The target is a eukaryotic ribosomal protein/NADH dehydrogenase domain-containing protein.

Target sequence: MSKAAFAGLKTLQELRFHLCQTSKGSEGVRNFLMSSYKNLKAASPTTPVLIREASGIEGKLYARYDYGVEKCVKLEGLDAKEVEKCLRDLVSSAP

Starting nanobody, numbered sequentially along the chain: QLQLVESGGGLVQAGGSMRLSCAASGTGTIKFMGWHRQAPGKQRELVARISDDYERFDDSVKGRFTISRDNTKNTVYLQMNSLKVEDTAVYYCAALGYDPDDDDDFDYYWGQGTQVTVSS

Predicted complex (target, then binder):
């Protein structure tokens, strides 16, 4: 894992993934988490990474920053590499 | 508000080529641009998508279609070669982007679609 892979993760208050357990639209999010969750937690063990699964929901990623600032990216239909790019961009754009 | 305008569709014979263009206008940041298509009676499905350092293609078009992006114009191009009757569909430009007047959410934005018809 590159040292720069999840730069800025320490400054986040929370990451929250929303996904459907079975839909094709959430397949990329599921694949990303399957391959990368351990590395993500290892990069900042104190940063909560919440995974919310429900039938029929769209894939989304929320990042909560200091002072209640929150951003959301829709992940529906993206593959695992596209999901990773969204995460990197979201982590690196902390206020 | 982010708006997408497609051009380039029409009628072409099998084996031929066609280029689609999609220009994005309005305020916001665009993370991905690309193309989906919807054949009669089918769901809208991804054809190709491009970001800064990654291109994704549906397996049915790999090797025949290419995608490129002009970031100075926020324009994406789909070059379709070796067209088959099965490529007949309405092609929709799509962007995953962010409108600063919204809740900082990235969401999908869609064009109106352009018909591509491949005759044998």
């Amino acid at each position: 894992m590159s040292k720069a892979a999840f730069a800025g993760l320490k400054t986040l208050q929370e990451l929250r993934f929303h996904l459907c357990q079975t839909s094709k639209g959430s397949e990329g999010v599921r694949n990303f988490l399957m391959s990368s969750y351990k590395n993500l937690k290892a990069a900042s063990p104190t940063t909560p990474v919440l995974i919310r699964e429900a039938s029929g929901i769209e894939g989304k990623l929320y990042a909560r920053y200091d002072y209640g600032v929150e951003k959301c990216v829709k992940l529906e239909g993206l593959d695992a590499k596209e999901v990773e790019k969204c995460l990197r961009d979201l982590v690196s754009s902390a206020p | 508000q982010l708006q997408l305008v497609e051009s380039g569709g029409g009628l072409v014979q099998a084996g031929g080529s066609m280029r689609l263009s999609c220009a994005a206008s309005g305020t916001g940041t665009i993370k991905f641009m690309g193309w989906h298509r919807q054949a009669p009676g089918k769901q809208r499905e991804l054809v190709a998508r491009i970001s800064d350092d990654y291109e994704r293609f549906d397996d049915s078009v790999k090797g025949r279609f290419t995608i490129s992006r002009d970031n100075t114009k926020n324009t994406v191009y789909l070059q379709m070669n070796s067209l088959k009757v099965e490529d007949t569909a309405v092609y929709y430009c799509a962007a995953l982007g962010y409108d600063p007047d919204d809740d900082d959410d990235f969401d999908y934005y869609w064009g109106q679609g352009t018909q591509v018809t491949v005759s044998s």

All structures and changes in binding described here are predictions, not measurements.

## Candidate 1

The bottom line on R56Y, L96Y and D107Q is poorer predicted binding than for the starting design, which remains the reference, the best design so far. The swaps remove a charge each from CDR2 and CDR3 and add two aromatic rings. Neither nanobody can be placed reliably on the target, so contacts cannot explain the decline.

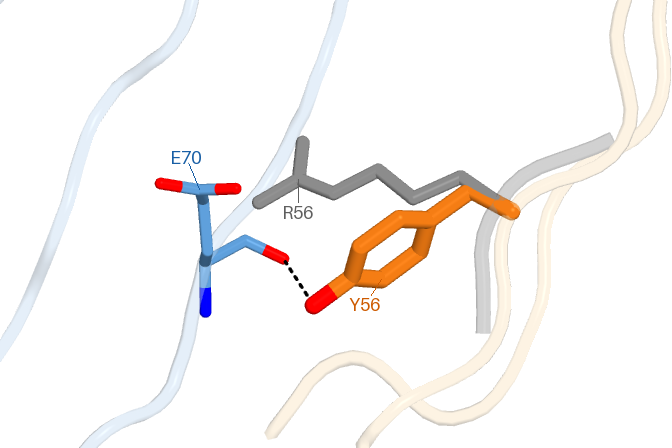
R56Y near target Glu70, with the old binder laid onto the new pose, the old side chain gray, the new one orange and the target blue. Dashes in these pictures mark polar contacts in a single prediction; a bond that most other predictions lack is treated as absent in the text.

## Candidate 2

In the R49Q, Y54F and Y108L variant, the modelled interaction with the target is weakened. CDR2 loses a positive charge and a hydroxyl, and CDR3 an aromatic ring. With the binding geometry still uncertain, no particular contact can be blamed.

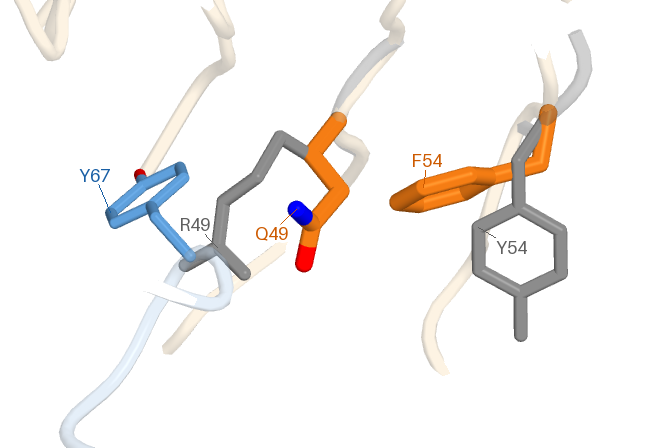
Y54F and R49Q with target Tyr67, the old binder superimposed on the new pose.

## Candidate 3

The K31Y, D52W and Y108N variant is predicted to bind the target worse. Aromatics replace charged residues in CDR1 and CDR2, while a small amide replaces a ring in CDR3. Again no dependable pose emerges to explain the result, and the starting design stands.

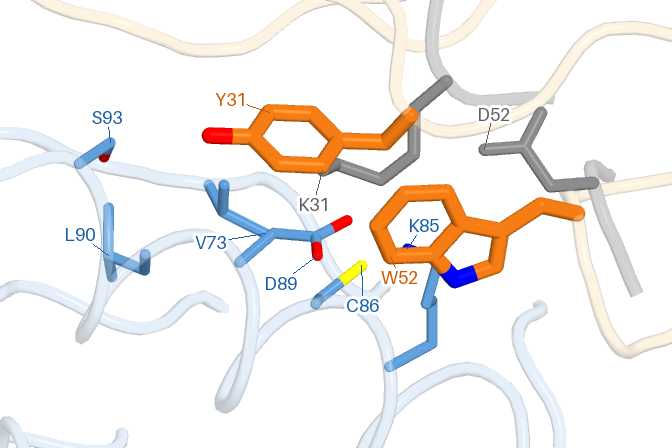
K31Y and D52W with target Val73, Lys85, Cys86 and Asp89.

## Candidate 4

The net result of K31L, D104N and Y108W is greatly improved predicted binding, and this candidate becomes the reference. A defined pose now appears. In CDR1, Leu31 rests against target helix residue Asp89. In CDR3, Asn104 hydrogen-bonds to the backbone of target strand residue Glu70 and lies against Lys71, while Trp108 grazes target Leu78. Added hydrophobic surface may help seat the loops, but the three contributions cannot be separated.

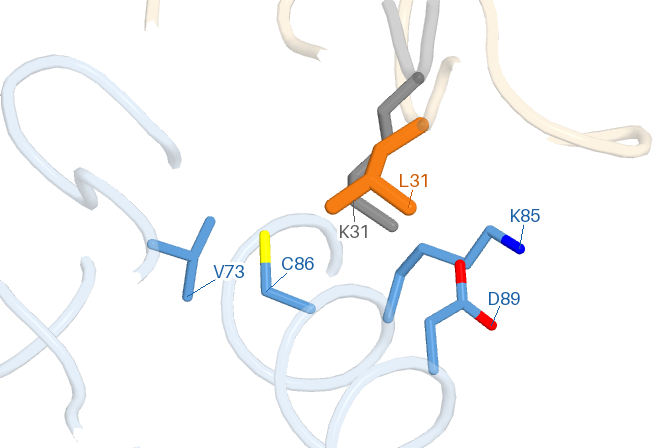
K31L with target Val73, Lys85, Cys86 and Asp89.

## Candidate 5

In the Y54W, R56Q and F106Y variant, the predicted interaction is greatly weakened. Trp54 lacks the hydrogen bond from Tyr54 to target Asp79. Gln56 gives up the arginine's salt bridge to target Glu82 and its hydrogen bond to the Gly77 backbone. These CDR2 losses probably outweigh the gains, which include a hydrogen bond from Tyr106 to target Asp89.

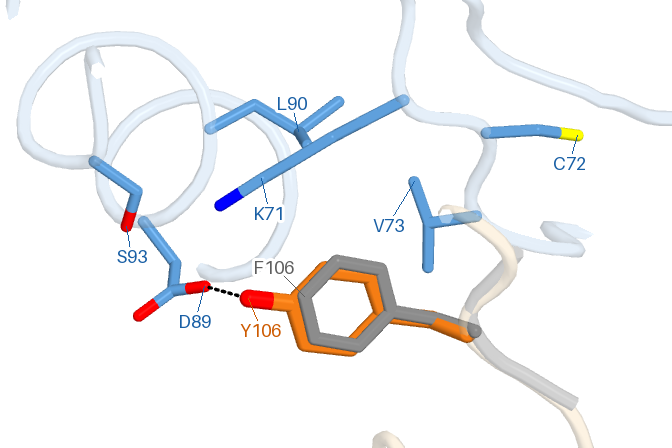
F106Y with target Cys72, Val73, Asp89 and Leu90.

## Candidate 6

The D103T and F106Y variant is predicted to bind better, and both swaps are carried forward. Like the phenylalanine before it, Tyr106 in CDR3 pairs its backbone with target Cys72 and sits against Val73 and Leu90, but its hydroxyl allows an extra hydrogen bond to Asp89. Binder position 103 makes no lasting contact before or after. The new bond is a plausible cause, although removing the charge at 103 may also matter.

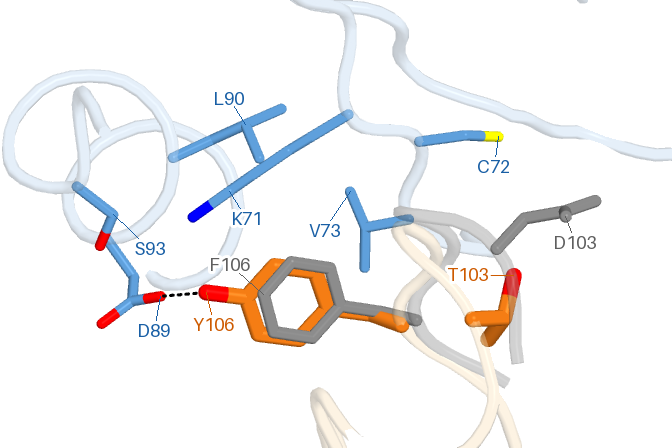
F106Y and D103T with target Cys72, Val73, Asp89 and Leu90.

## Candidate 7

The bottom line on L31K, F57L and Y106F is much poorer predicted binding. Lys31 forms a salt bridge with target Asp89 and reaches Val73, but loses the leucine's contact with Cys86. Phe106 adds a backbone bond to target Lys74 while losing Leu90 and the Asp89 hydrogen bond. Binder position 57 stays off the interface. The new polar contacts apparently do not repay what the two reversions cost.

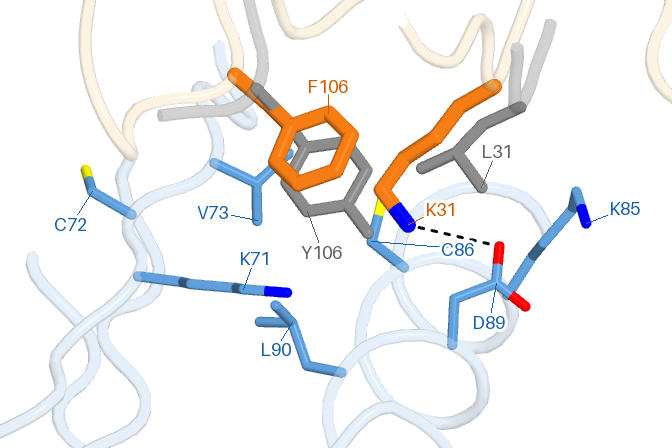
Y106F and L31K with target Val73, Cys86, Asp89 and Leu90.

## Candidate 8

In the F32V, Y54D and R56W variant, the computed interaction is weakened. Binder Phe32 spans target Glu82, Lys85 and Cys86, whereas the smaller valine reaches only Glu82. Asp54 brings a negative charge close to target Asp79 and Glu82, and Trp56 keeps none of the arginine's contacts. Adding an acid and removing a base probably suits this acidic patch poorly.

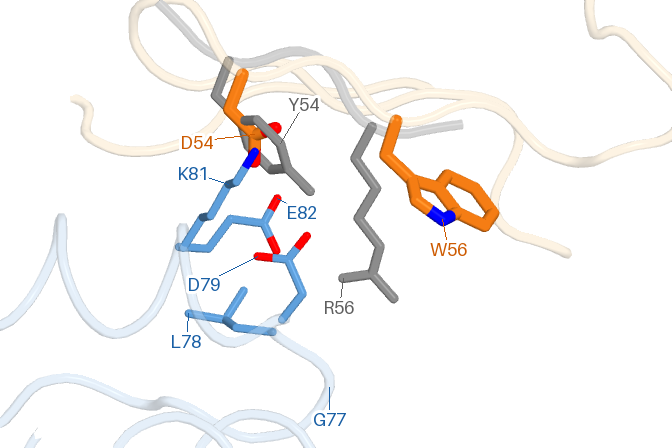
Y54D and R56W with target Gly77, Asp79, Lys81 and Glu82.

## Candidate 9

The L31R, D105I and D107R variant is expected to bind far worse. Arg31, like lysine earlier, gains a salt bridge to target Asp89 and loses Cys86. Reversing the charge of binder Asp107 abolishes its salt bridge with target Lys74, while position 105 only skims the strand in either form. Either loss could account for the decline.

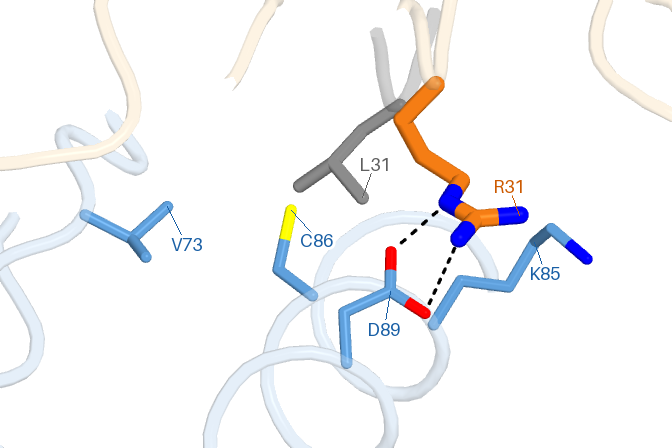
L31R with target Val73, Lys85, Cys86 and Asp89.

## Candidate 10

For T29F and R49K, the outcome is much poorer predicted binding. Phe29 reaches target Asp89, where threonine has no stable contact, and Lys49 retains the arginine's salt bridge to target Glu82. Elsewhere, binder Phe32 and Tyr54 lose their packing against target Cys86 and Asp79, respectively. The loops may have shifted, but these modest changes do not readily explain so large a drop.

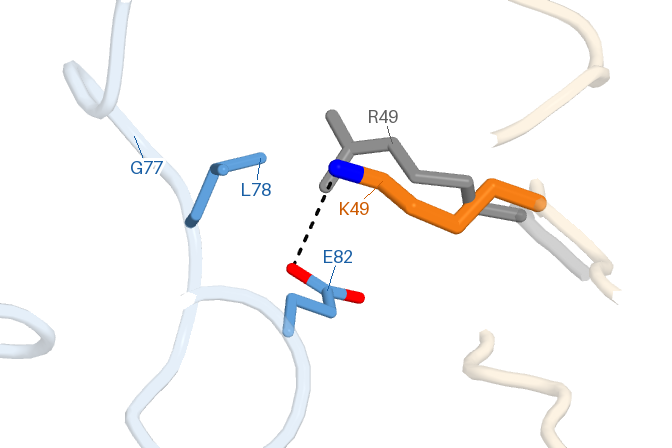
R49K with target Gly77, Leu78 and Glu82.

## Candidate 11

In the F32I, S51A and Y98R variant, the predicted interaction is strengthened, and all three swaps enter the reference. Ile32 keeps target Glu82 and exchanges Lys85 and Cys86 for Leu78, a natural aliphatic partner. Ala51 lies against target Lys85, as serine does. Arg98 puts a like charge near target Lys71, which tyrosine merely brushes.

Binder Arg49 also gains a hydrogen bond to the target's Gly77 backbone, and binder Asp52 gains packing against target Lys85 and a salt bridge to Arg88. Better seating of CDR2 may explain the improvement, although no single swap can be credited.

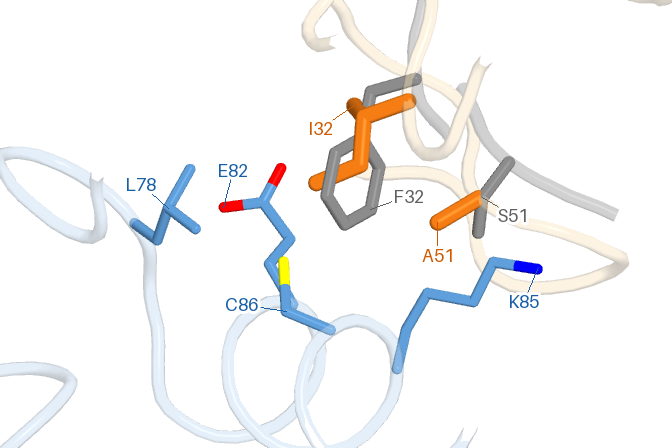
F32I and S51A with target Leu78, Glu82, Lys85 and Cys86.

## Candidate 12

The R49K, R56Y and D105Y variant is predicted to bind far worse. Lys49 pairs with target Asp79 and Glu82 but loses the hydrogen bond to Gly77. Tyr56 disengages, whereas Arg56 contacts all three. Closer contact between Tyr105 and target Cys72 appears insufficient compensation. The two arginines probably suit this site because a guanidinium group can engage a carboxylate and a backbone carbonyl at once.

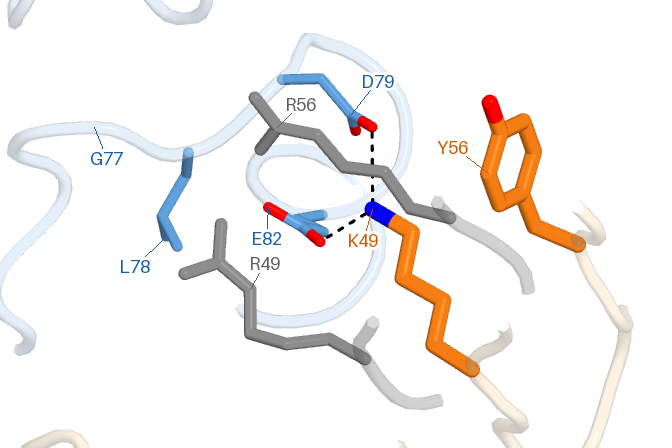
R49K and R56Y with target Gly77, Leu78, Asp79 and Glu82.

## Candidate 13

The bottom line on Y54F, R98I and D107K is poorer computed binding. Phe54 stays against the target helix but has no hydroxyl to bond with Asp79. Lys107 forfeits the salt bridge to target Lys74, and binder Asp52 loses its bridge to target Arg88. Ile98 removes the like charge near target Lys71, but any relief seems smaller than these losses.

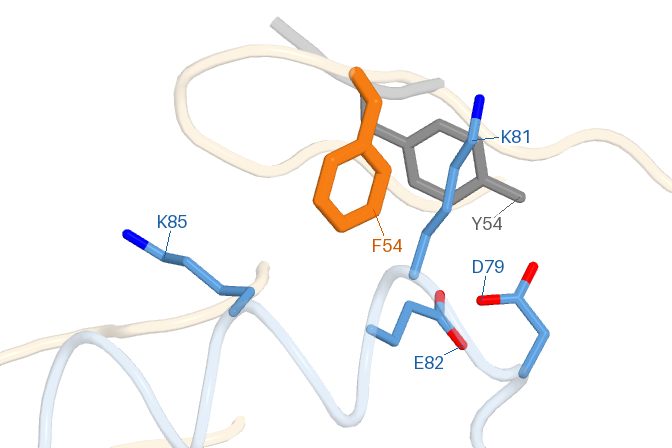
Y54F with target Asp79, Lys81, Glu82 and Lys85.

## Candidate 14

In the R49Y, R98Y and N104D variant, the modelled interaction is weakened. Tyr49 leans on target Leu78 in place of the arginine's bonds to Gly77 and Glu82, a likely source of the decline. In CDR3, Tyr98 only brushes target Lys71, and Asp104 trades packing against that lysine for a backbone bond with Cys72. Nearby, Tyr106 loses the backbone bond it makes to target Lys74 in the reference.

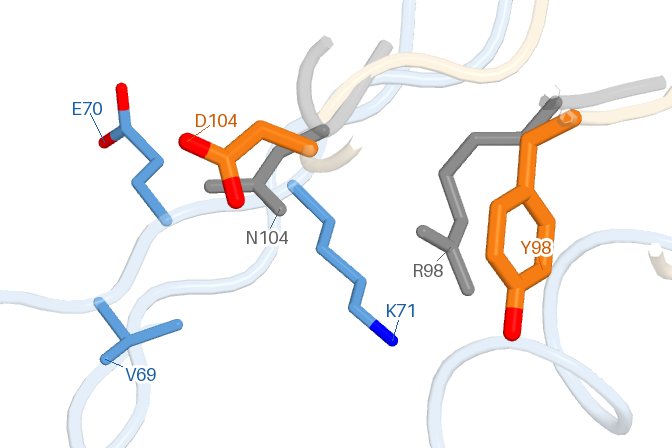
N104D and R98Y with target Val69, Glu70 and Lys71.

## Candidate 15

The A51S, R98M and D102V variant is predicted to bind about as well, and the reference is retained. Ser51 meets target Lys85 more loosely than alanine does, Met98 removes the charge near target Lys71, and binder position 102 remains out of contact. Small effects may cancel, or these swaps may simply matter little.

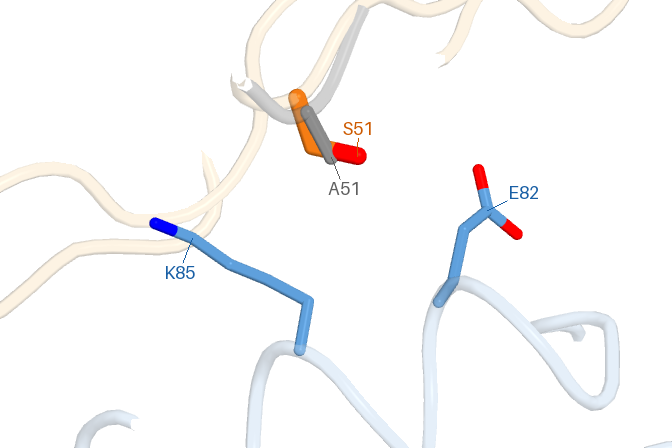
A51S with target Glu82 and Lys85.

## Candidate 16

The net result of R49H and Y106L is poorer predicted binding. His49 hydrogen-bonds to target Glu82 but lacks the salt bridge and the bond to Gly77. Leu106 keeps target Cys72 and Val73 and meets Asp89, yet loses Leu90 and the backbone bond to Lys74. Binder Ile32 and Asp52 also shed contacts, suggesting a wider loosening despite a new salt bridge from Arg98 to target Asp89.

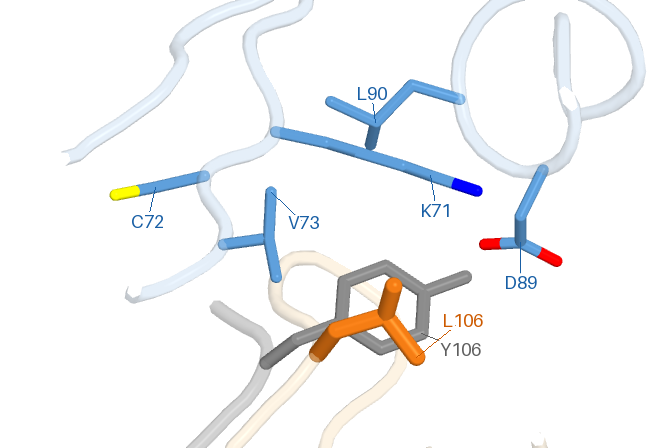
Y106L with target Cys72, Val73, Asp89 and Leu90.

## Candidate 17

In the T29I and E55T variant, the predicted interaction is preserved, and neither swap is carried forward. Position 29 in CDR1 and position 55 in CDR2 make no persistent target contact before or after, which fits the neutral result. A new contact between binder Leu96 and target Val73 brings no evident benefit.

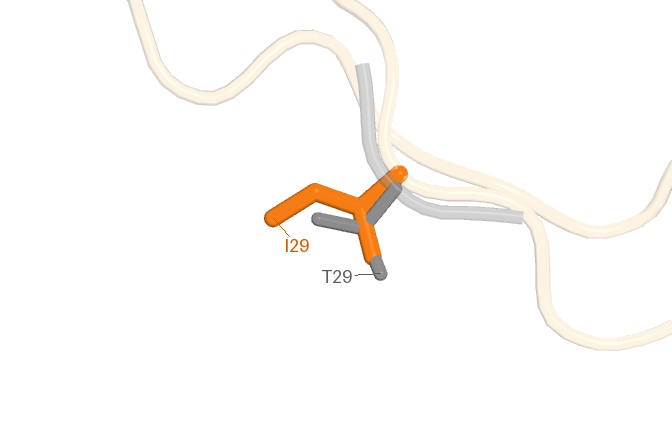
T29I, with no target residue near enough to be drawn.

## Candidate 18

The L31H, A51E and Y106I variant is expected to bind far worse. His31 hydrogen-bonds to target Asp89 but gives up the leucine's contacts with Val73 and Cys86. Glu51 stays against target Lys85 without forming a salt bridge. Ile106 keeps both backbone bonds to the target strand but no longer reaches Leu90. Lost hydrophobic packing between strand and helix is the likeliest explanation.

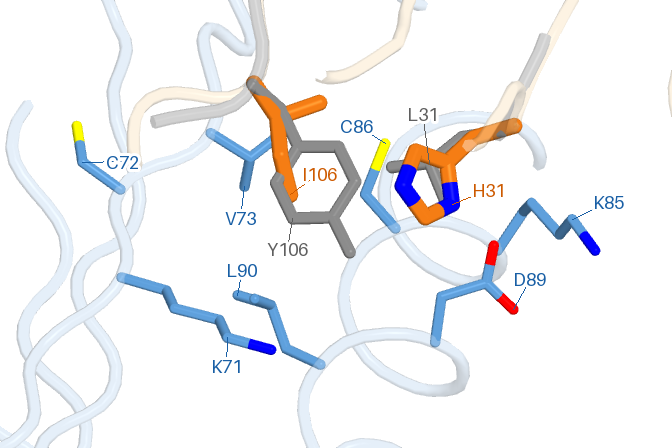
Y106I and L31H with target Val73, Cys86, Asp89 and Leu90.

## What the target favors

Candidate 11 is the best design overall. It carries K31L, F32I, S51A, Y98R, D103T, D104N, F106Y and Y108W, has a confidently modelled interface, and is predicted to bind far better than the starting nanobody.

Final sequence: QLQLVESGGGLVQAGGSMRLSCAASGTGTILIMGWHRQAPGKQRELVARIADDYERFDDSVKGRFTISRDNTKNTVYLQMNSLKVEDTAVYYCAALGRDPDDTNDYDWYWGQGTQVTVSS

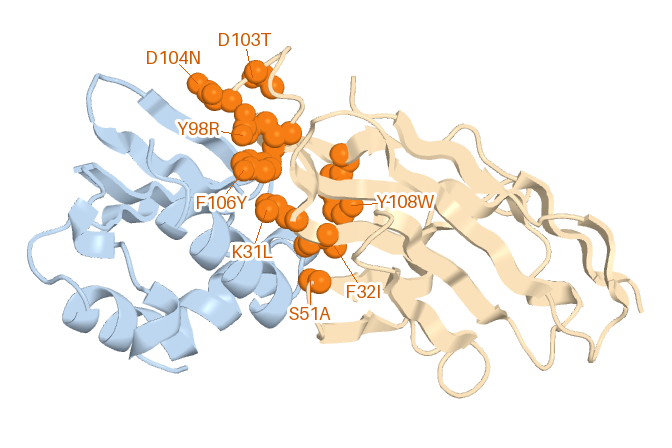
The final complex, with the target pale blue, the binder pale orange and side chains that differ from the start as orange spheres.

Because every candidate combines swaps, preferences at single positions remain inferences. Against the target's Gly77 backbone and acidic Asp79 and Glu82, the predictions favor arginines at binder positions 49 and 56 and a hydrogen-bonding tyrosine at 54. The target's basic residues are matched by acids, with binder Asp52 facing Lys85 and Arg88, and binder Asp107 facing Lys74.

The predictions also favor covering the target's hydrophobic residues. Binder Leu31 meets Val73 and Cys86, binder Ile32 and Trp108 meet Leu78, and binder Tyr106 spans Val73 and Leu90 while pairing its backbone with the strand. Binder Ala51 and Asn104 add packing, although positions 51, 55, 98 and 102 appear to allow some variation.

The predictions disfavor charged or polar residues at binder position 31, aliphatic residues at 106, a positive charge at 107, and replacement of Arg49, Tyr54 or Arg56, even by a close relative such as lysine at 49 or phenylalanine at 54.